# Mutating a minibinder against a HicA family toxin

The binder covers a surface of a type II toxin-antitoxin HicA family toxin from Chloroflexota, where charged helices meet strands and loops bearing hydrophobic side chains. The structures are computed, and every verdict on binding is a prediction rather than a measurement.

Target: MTMARRERRIERLRRSQTDVSPEQLRAALESVGFELVNIVGSHWHYRHPARPGLVSVPFRRPIKRTYVREALEAIDEVMNDGDG

Starting 79-residue binder: MYLLYRFLEKFPGSERLKRVFIRGINAFFRYLEERGFDPEIEEKYERRLLREFIRFMKRRYPGERYFNRVLDEYRRRYL

Computed backbone of the complex, before any changes:
Amino acid sequence: MTMARRERRIERLRRSQTDVSPEQLRAALESVGFELVNIVGSHWHYRHPARPGLVSVPFRRPIKRTYVREALEAIDEVMNDGDG
Amino acid sequence: MYLLYRFLEKFPGSERLKRVFIRGINAFFRYLEERGFDPEIEEKYERRLLREFIRFMKRRYPGERYFNRVLDEYRRRYL
């Protein structure tokens, strides 16, 4: 089920923000409606229609914690807006 | 998928074609998600997934001569 899969991906990221691959972070962003809109240098830029601005994800293994945290904040914002 | 990033880093087409390519990437990842593909193993199967991506894109844009040329160049370089 897509909703259960979404919950597992996001919860995993909230519990552990180390050893996160760019593929894992991409899948979490996509699960809540973010889409890739550009790639500039080593950064993948995502946008969600419910919020302004971009979320930038560097293509690295693993992704540094600060980028994971920024993506999770953006995910939380769009999930809260959808409920509120 | 590192090779997909390399394709876009030196994209040999117009900005319009780059945006079409990126929309295709989004559609392909959605296609994989619908089939239950685990993103954690994408690195292990990258070459196979890129071959599937190229087939997926050719089916999606069958009359796009310029775009098909870009896809053929990537296949030739990396696959």
């Amino acid at each position: 089920m897509t909703m259960a899969r979404r919950e597992r991906r996001i919860e995993r990221l909230r519990r552990s923000q180390t050893d996160v691959s760019p593929e894992q972070l991409r899948a979490a962003l996509e699960s809540v409606g973010f889409e890739l809109v550009n790639i500039v240098g080593s950064h993948w830029h995502y946008r969600h229609p419910a919020r302004p601005g971009l979320v930038s994800v560097p293509f690295r293994r693993p992704i540094k914690r600060t980028y994971v945290r920024e993506a999770l904040e953006a995910i939380d914002e769009v999930m809260n807006d959808g409920d509120g | 998928m590192y090779l997909l990033y390399r394709f876009l880093e030196k994209f040999p087409g117009s900005e319009r074609l780059k945006r079409v390519f990126i929309r295709g990437i989004n559609a392909f990842f959605r296609y994989l998600e619908e089939r239950g593909f685990d993103p954690e193993i994408e690195e292990k199967y990258e070459r196979r997934l890129l071959r599937e991506f190229i087939r997926f894109m050719k089916r999606r844009y069958p009359g796009e001569r310029y775009f098909n040329r870009v896809l053929d160049e990537y296949r030739r370089r990396y696959l």

Each trial mutates the binder and is compared with the incumbent, the best design so far.

## R30I

R30, on the binder's second helix, forms a salt bridge with target E35. Can isoleucine replace it?

The mutant ranks worse. I30 makes no lasting contact, and binder E43 ends up near the like-charged target E23. Losing the charge pair probably explains the decline.

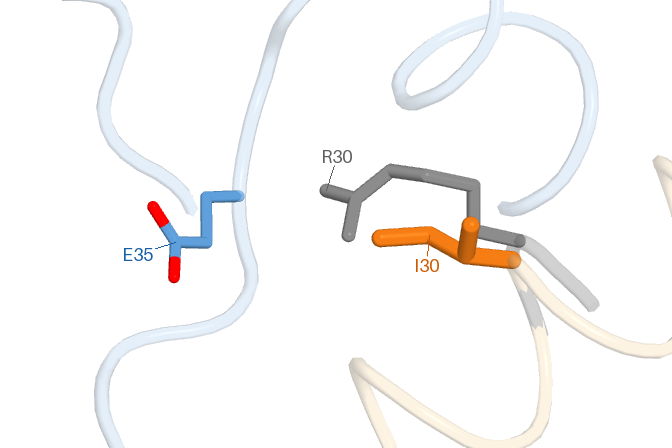
R30I beside target E35, with the old side chain gray, the new one orange and target residues blue. Throughout, dashed lines are the polar contacts of just the one model drawn; the discussion ignores those that don't recur across predictions.

## Y2R/N26Y/E33P/E42Q

Binder Y2 grazes target F59, N26 hydrogen-bonds to the target's L36 backbone, E33 pairs with target R5 and R9, and E42 with target R26. What happens when all change?

The set is predicted to be very damaging, leaving no reliable binding mode. Proline may distort the second helix and tyrosine may crowd the target strand, but neither is tested alone.

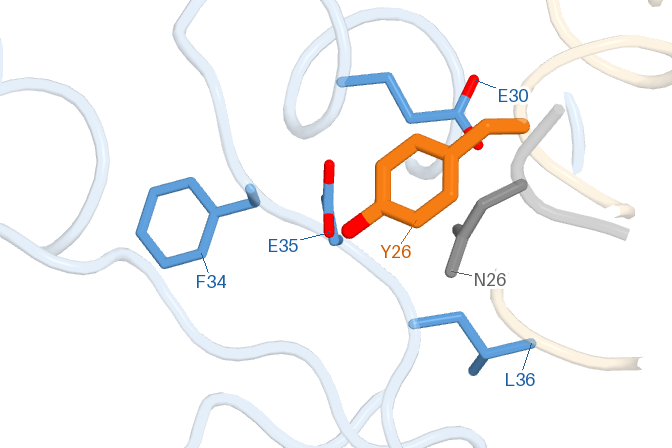
N26Y overlaid on the earlier pose, near target E35 and L36.

## Y2T/L8M/N26F/F29G

Besides Y2 and N26, this trial alters binder L8, which rests on target I39, and F29, which lies against target R26. How does it fare?

It ranks far worse, and the binder cannot be placed with confidence. Plausibly, phenylalanine forfeits N26's hydrogen bond while glycine removes packing and loosens the helix.

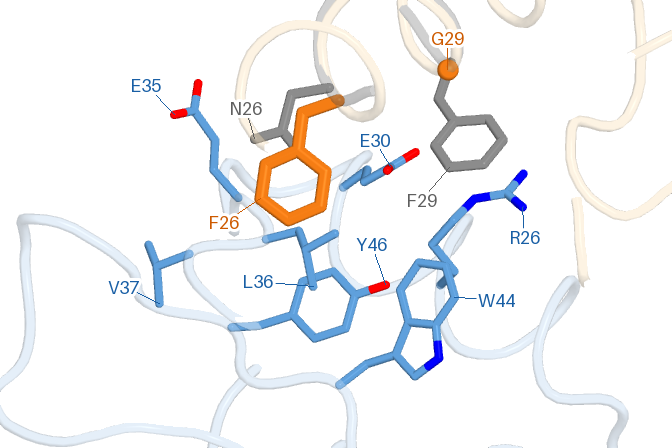
N26F/F29G overlaid on the earlier pose, near target R26 and L36.

## M1V/N26L/F29D/E42R

Binder M1 makes a backbone hydrogen bond to target E23, while F29 and E42 both meet target R26. What follows from replacing them along with N26?

The prediction is severely damaging, with no dependable pose. Leucine cannot mimic N26's amide, and R42 may repel target R26, though these effects cannot be separated.

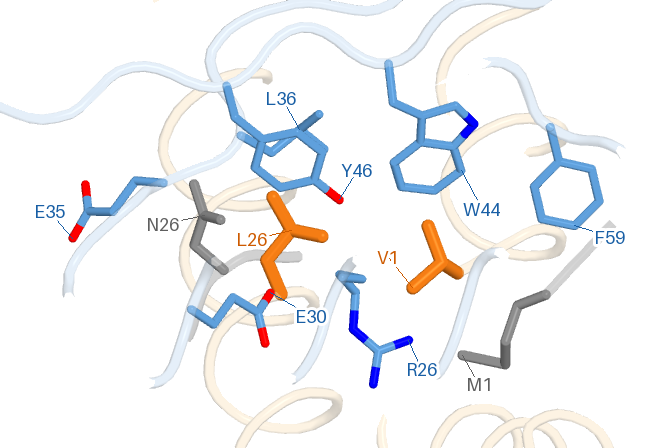
M1V/N26L overlaid on the earlier pose, near target R26, L36 and F59.

## I22M/E33A

Binder I22 lies along target L36, V37 and N38, and E33 pairs with target R5 and R9. Do methionine and alanine suit these sites?

Together they rank worse. M22 keeps the same neighbors, A33 only brushes target M1, and binder E40 loses its salt bridge to target R12. Flexible methionine may fit the strand less snugly, but either mutation could contribute.

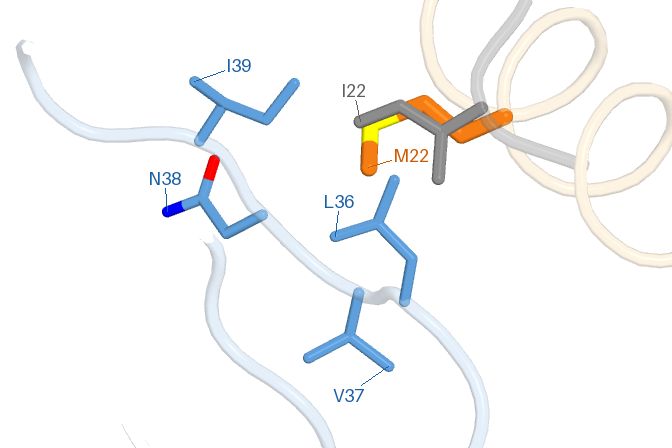
I22M against target L36, V37, N38 and I39.

## L8S/F11M/E43M/Y66E

Binder L8, on the first helix, contacts target I39, and loop residue E43 pairs with target R61. F11 and Y66 have no regular partners. What is the net effect?

The set is predicted to be advantageous and becomes the incumbent. S8 still touches target I39 and hydrogen-bonds to target W44, M43 rests on target E23, and M11 and E66 stay off the interface. Binder F21 now reaches target I39 and W44, perhaps because serine leaves room, and binder E42 no longer crowds target E23. No single mutation can be credited.

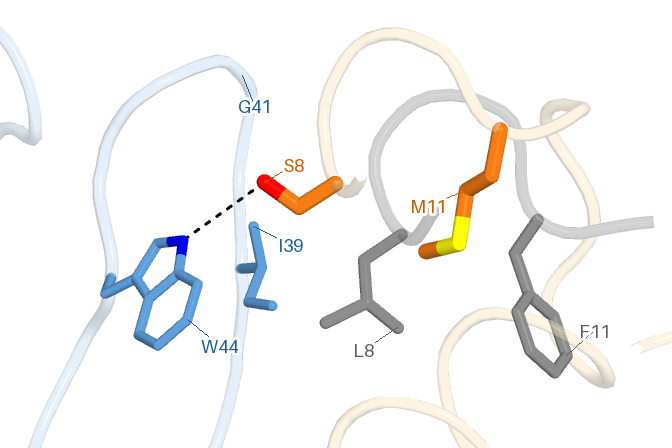
L8S/F11M near target I39, G41 and W44.

## Y2Q/I22V

Binder Y2 skims target F59, while I22 now sits against target L36, N38 and I39. Will smaller side chains serve?

They rank much worse, with no credible pose. Valine may underfill the contact with the strand, although the lost aromatic ring could also matter.

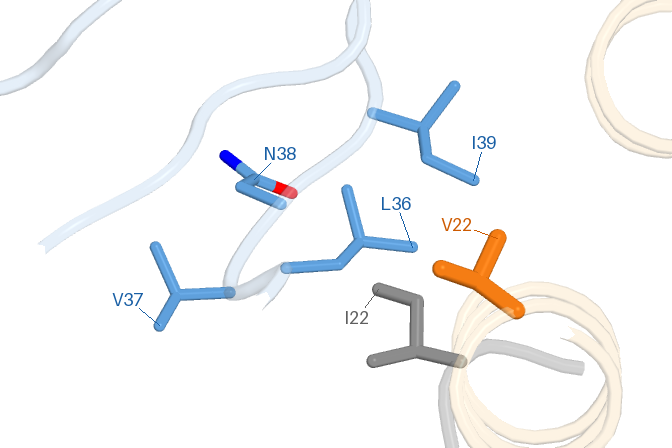
I22V overlaid on the earlier pose, beside target L36 through I39.

## N26D

Binder N26 hydrogen-bonds to the backbone of target L36. Can the similarly shaped aspartate substitute?

This mutation alone is predicted to be highly damaging, and the pose becomes uncertain. Asparagine's amide can donate a hydrogen bond to a backbone carbonyl, whereas aspartate's carboxylate cannot. That is the likely cause, perhaps compounded by the acidic target E30 and E35 nearby.

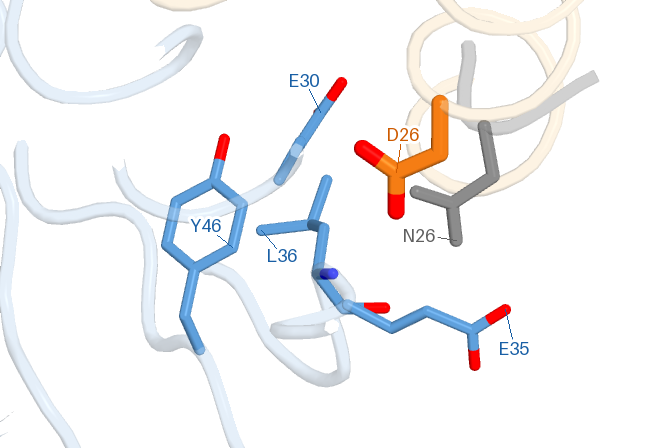
N26D overlaid on the earlier pose, near target E30, E35 and L36.

## I22M/N26L/E40Q/M43K

Binder I22 and N26 meet the target's L36 strand, E40 pairs with target R12, and M43 touches target E23. How does this combination compare?

It ranks far worse and yields no trustworthy pose. The missing amide at position 26 could suffice to explain this, so little is learned about the loop mutations.

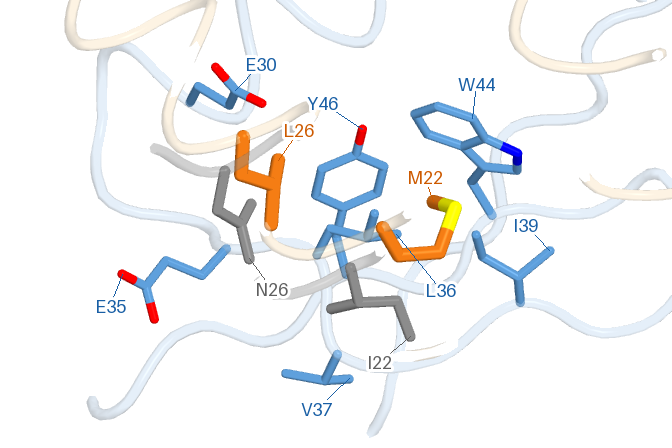
I22M/N26L overlaid on the earlier pose, near target L36, V37 and I39.

## F21Y

Binder F21, on the second helix, nestles against target I39 and W44. What does adding a hydroxyl do?

The mutation is predicted to be advantageous and is carried forward. Y21 keeps the same partners, while binder S8 loses its hydrogen bond to target W44. Tyrosine may suit a partly exposed site, but the contacts do not explain the gain.

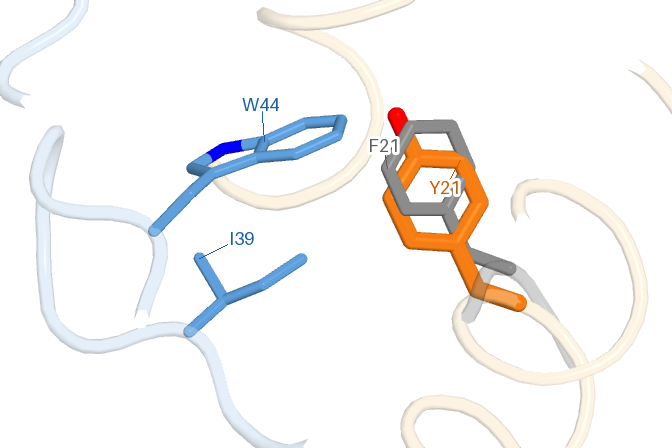
F21Y against target I39 and W44.

## E9V/F29I

Binder E9 lightly touches target G41 and S42, and F29 leans on target R26. Do branched hydrophobic residues fit here?

The pair ranks much worse. V9 contacts target S42, but I29 meets target E30 instead of R26, and binder Y5 loses a hydrogen bond to that arginine. Binder E33's salt bridges also vanish. A flat ring may suit target R26 better.

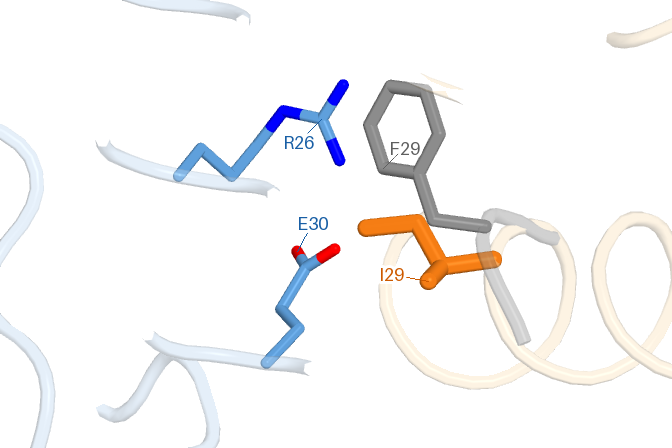
F29I near target R26 and E30.

## M1Q/Y5W/N26G/F29W

Binder M1 grazes target E23 and R61. Y5 hydrogen-bonds to target R26 and contacts target W44 and F59, N26 holds target L36, and F29 covers target R26. How do glutamine, glycine and larger rings perform?

They are predicted to be very damaging. Both tryptophans reach target E23, but W5 lacks the hydrogen bond, and Q1 and G26 make no stable contact. Extra bulk apparently cannot replace the lost polar interactions.

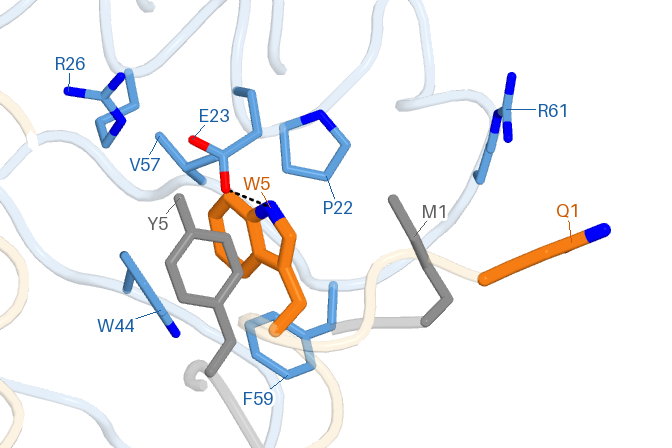
Y5W/M1Q near target E23, R26, W44 and F59.

## S8L/E33K/V70I/Y74F

Binder S8 touches target I39, E33 pairs with target R5 and R9, and V70 and Y74, on the fourth helix, have no steady target partner. Where does this set rank?

It ranks far worse. L8 still meets target I39, the other new residues make no lasting contact, and binder Y5 loses its bond to target R26. Lysine may be repelled by the target's arginines, and leucine may crowd binder Y21.

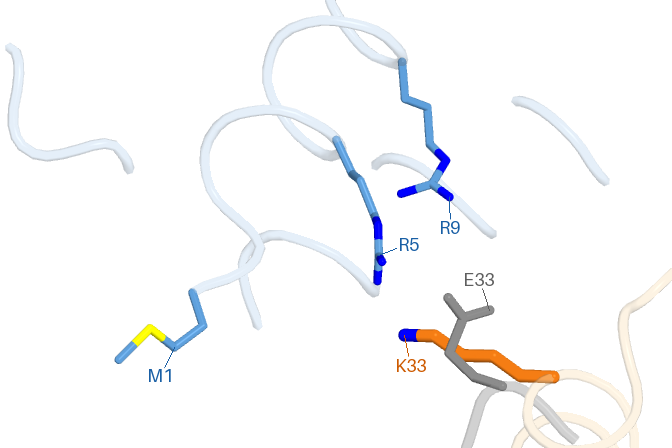
E33K near target M1, R5 and R9.

## K44R

Binder K44 sits in a loop without consistent target contact. Does arginine make a difference?

It is predicted to be tolerated, ranking about level, and the incumbent stays. R44 also finds no partner, as might be expected when the charge is preserved away from the interface.

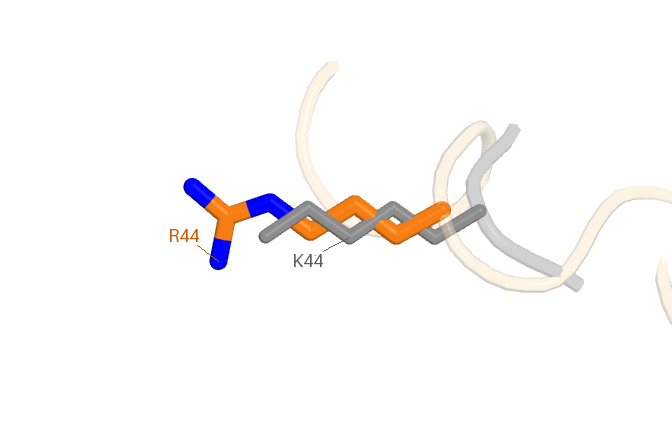
K44R, with no target residue close enough to draw.

## K18R/N26D

Binder K18 hydrogen-bonds to target N38 and the I39 backbone, and N26 to the target's L36 backbone. What results from changing both?

The variant ranks much worse and adopts a different pose. R18 keeps only target N38, while D26 pairs with target R26 and touches target L36 and W44. The new salt bridge seems a poor substitute for the backbone bonds.

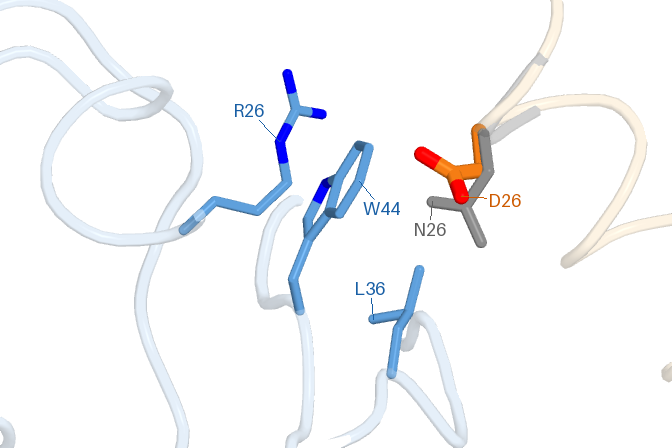
N26D near target R26, L36 and W44, with the old binder overlaid on the new pose.

## E33A/R48E

Binder E33 forms salt bridges with target R5 and R9, while R48, on the third helix, has no regular partner. What does this pairing do?

It ranks better and becomes the incumbent. Neither new residue holds the target, but binder R19 bonds to the target's V37 backbone, R30 regains target E35, and P39 meets target R9. E33's salt bridges are therefore dispensable here. Since E33A ranks worse alongside I22M, context matters, and the gain cannot be assigned to either mutation.

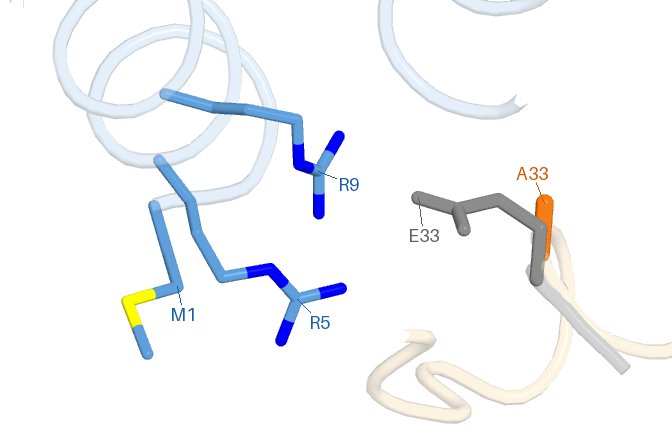
E33A near target M1, R5 and R9.

## R6E/S8T/I22V/E42D

Binder R6 brushes target F59, S8 touches target I39, I22 spans target L36 through I39, and E42 pairs with target R26. How does the interface respond?

The set is predicted to be strongly damaging. E6 and D42 make no steady contact, T8 only grazes the target, and V22 loses target N38. Shortening residues 22 and 42 may cost more than new salt bridges to target R9 return.

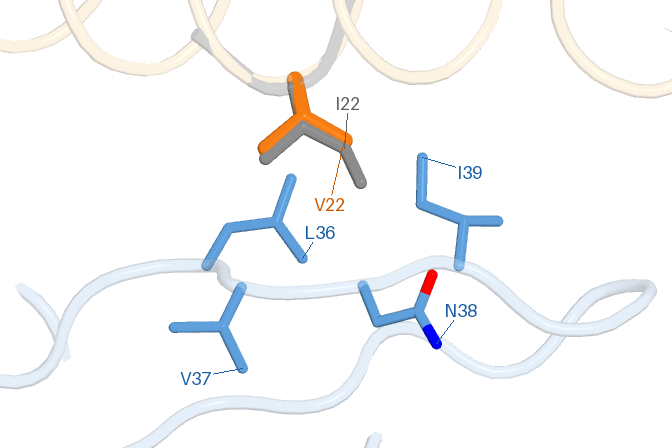
I22V beside target L36, V37, N38 and I39.

## What the target wants

The best design carries L8S/F11M/F21Y/E33A/E43M/R48E/Y66E. It ranks far better than the start, with a confidently predicted interface.

Its sequence: MYLLYRFSEKMPGSERLKRVYIRGINAFFRYLAERGFDPEIEMKYERELLREFIRFMKRRYPGEREFNRVLDEYRRRYL

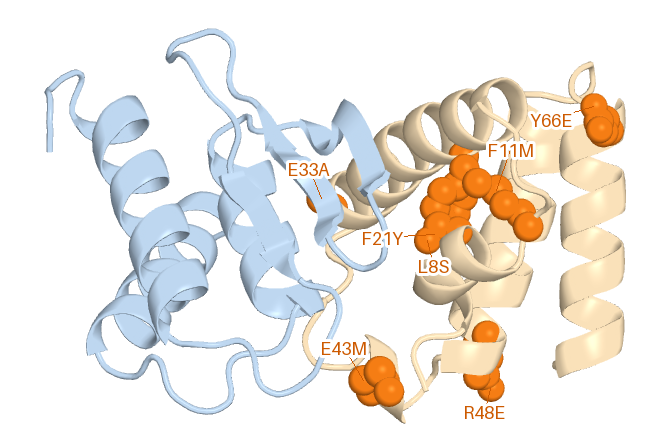
The final complex, with the target pale blue, the binder pale orange and mutated side chains as orange spheres.

The predictions favor a second helix fitted to the target's L36–I39 stretch. Binder Y21, I22 and I25 supply hydrophobic packing, while K18, R19 and N26 hydrogen-bond to the target backbone. The clearest evidence, from single mutations, supports asparagine at binder position 26, tyrosine at 21 and arginine at 30, opposite target E35.

Combined mutations more tentatively favor binder S8 beside target I39, Y2 and Y5 against target F59, F29 against target R26, and glutamates at 40 and 42 facing target R12 and R26. They argue against resizing binder I22 or placing lysine at 33, near the target's arginines. Above all, the predictions favor leaving binder N26 intact, since every variant that replaces it ranks far worse.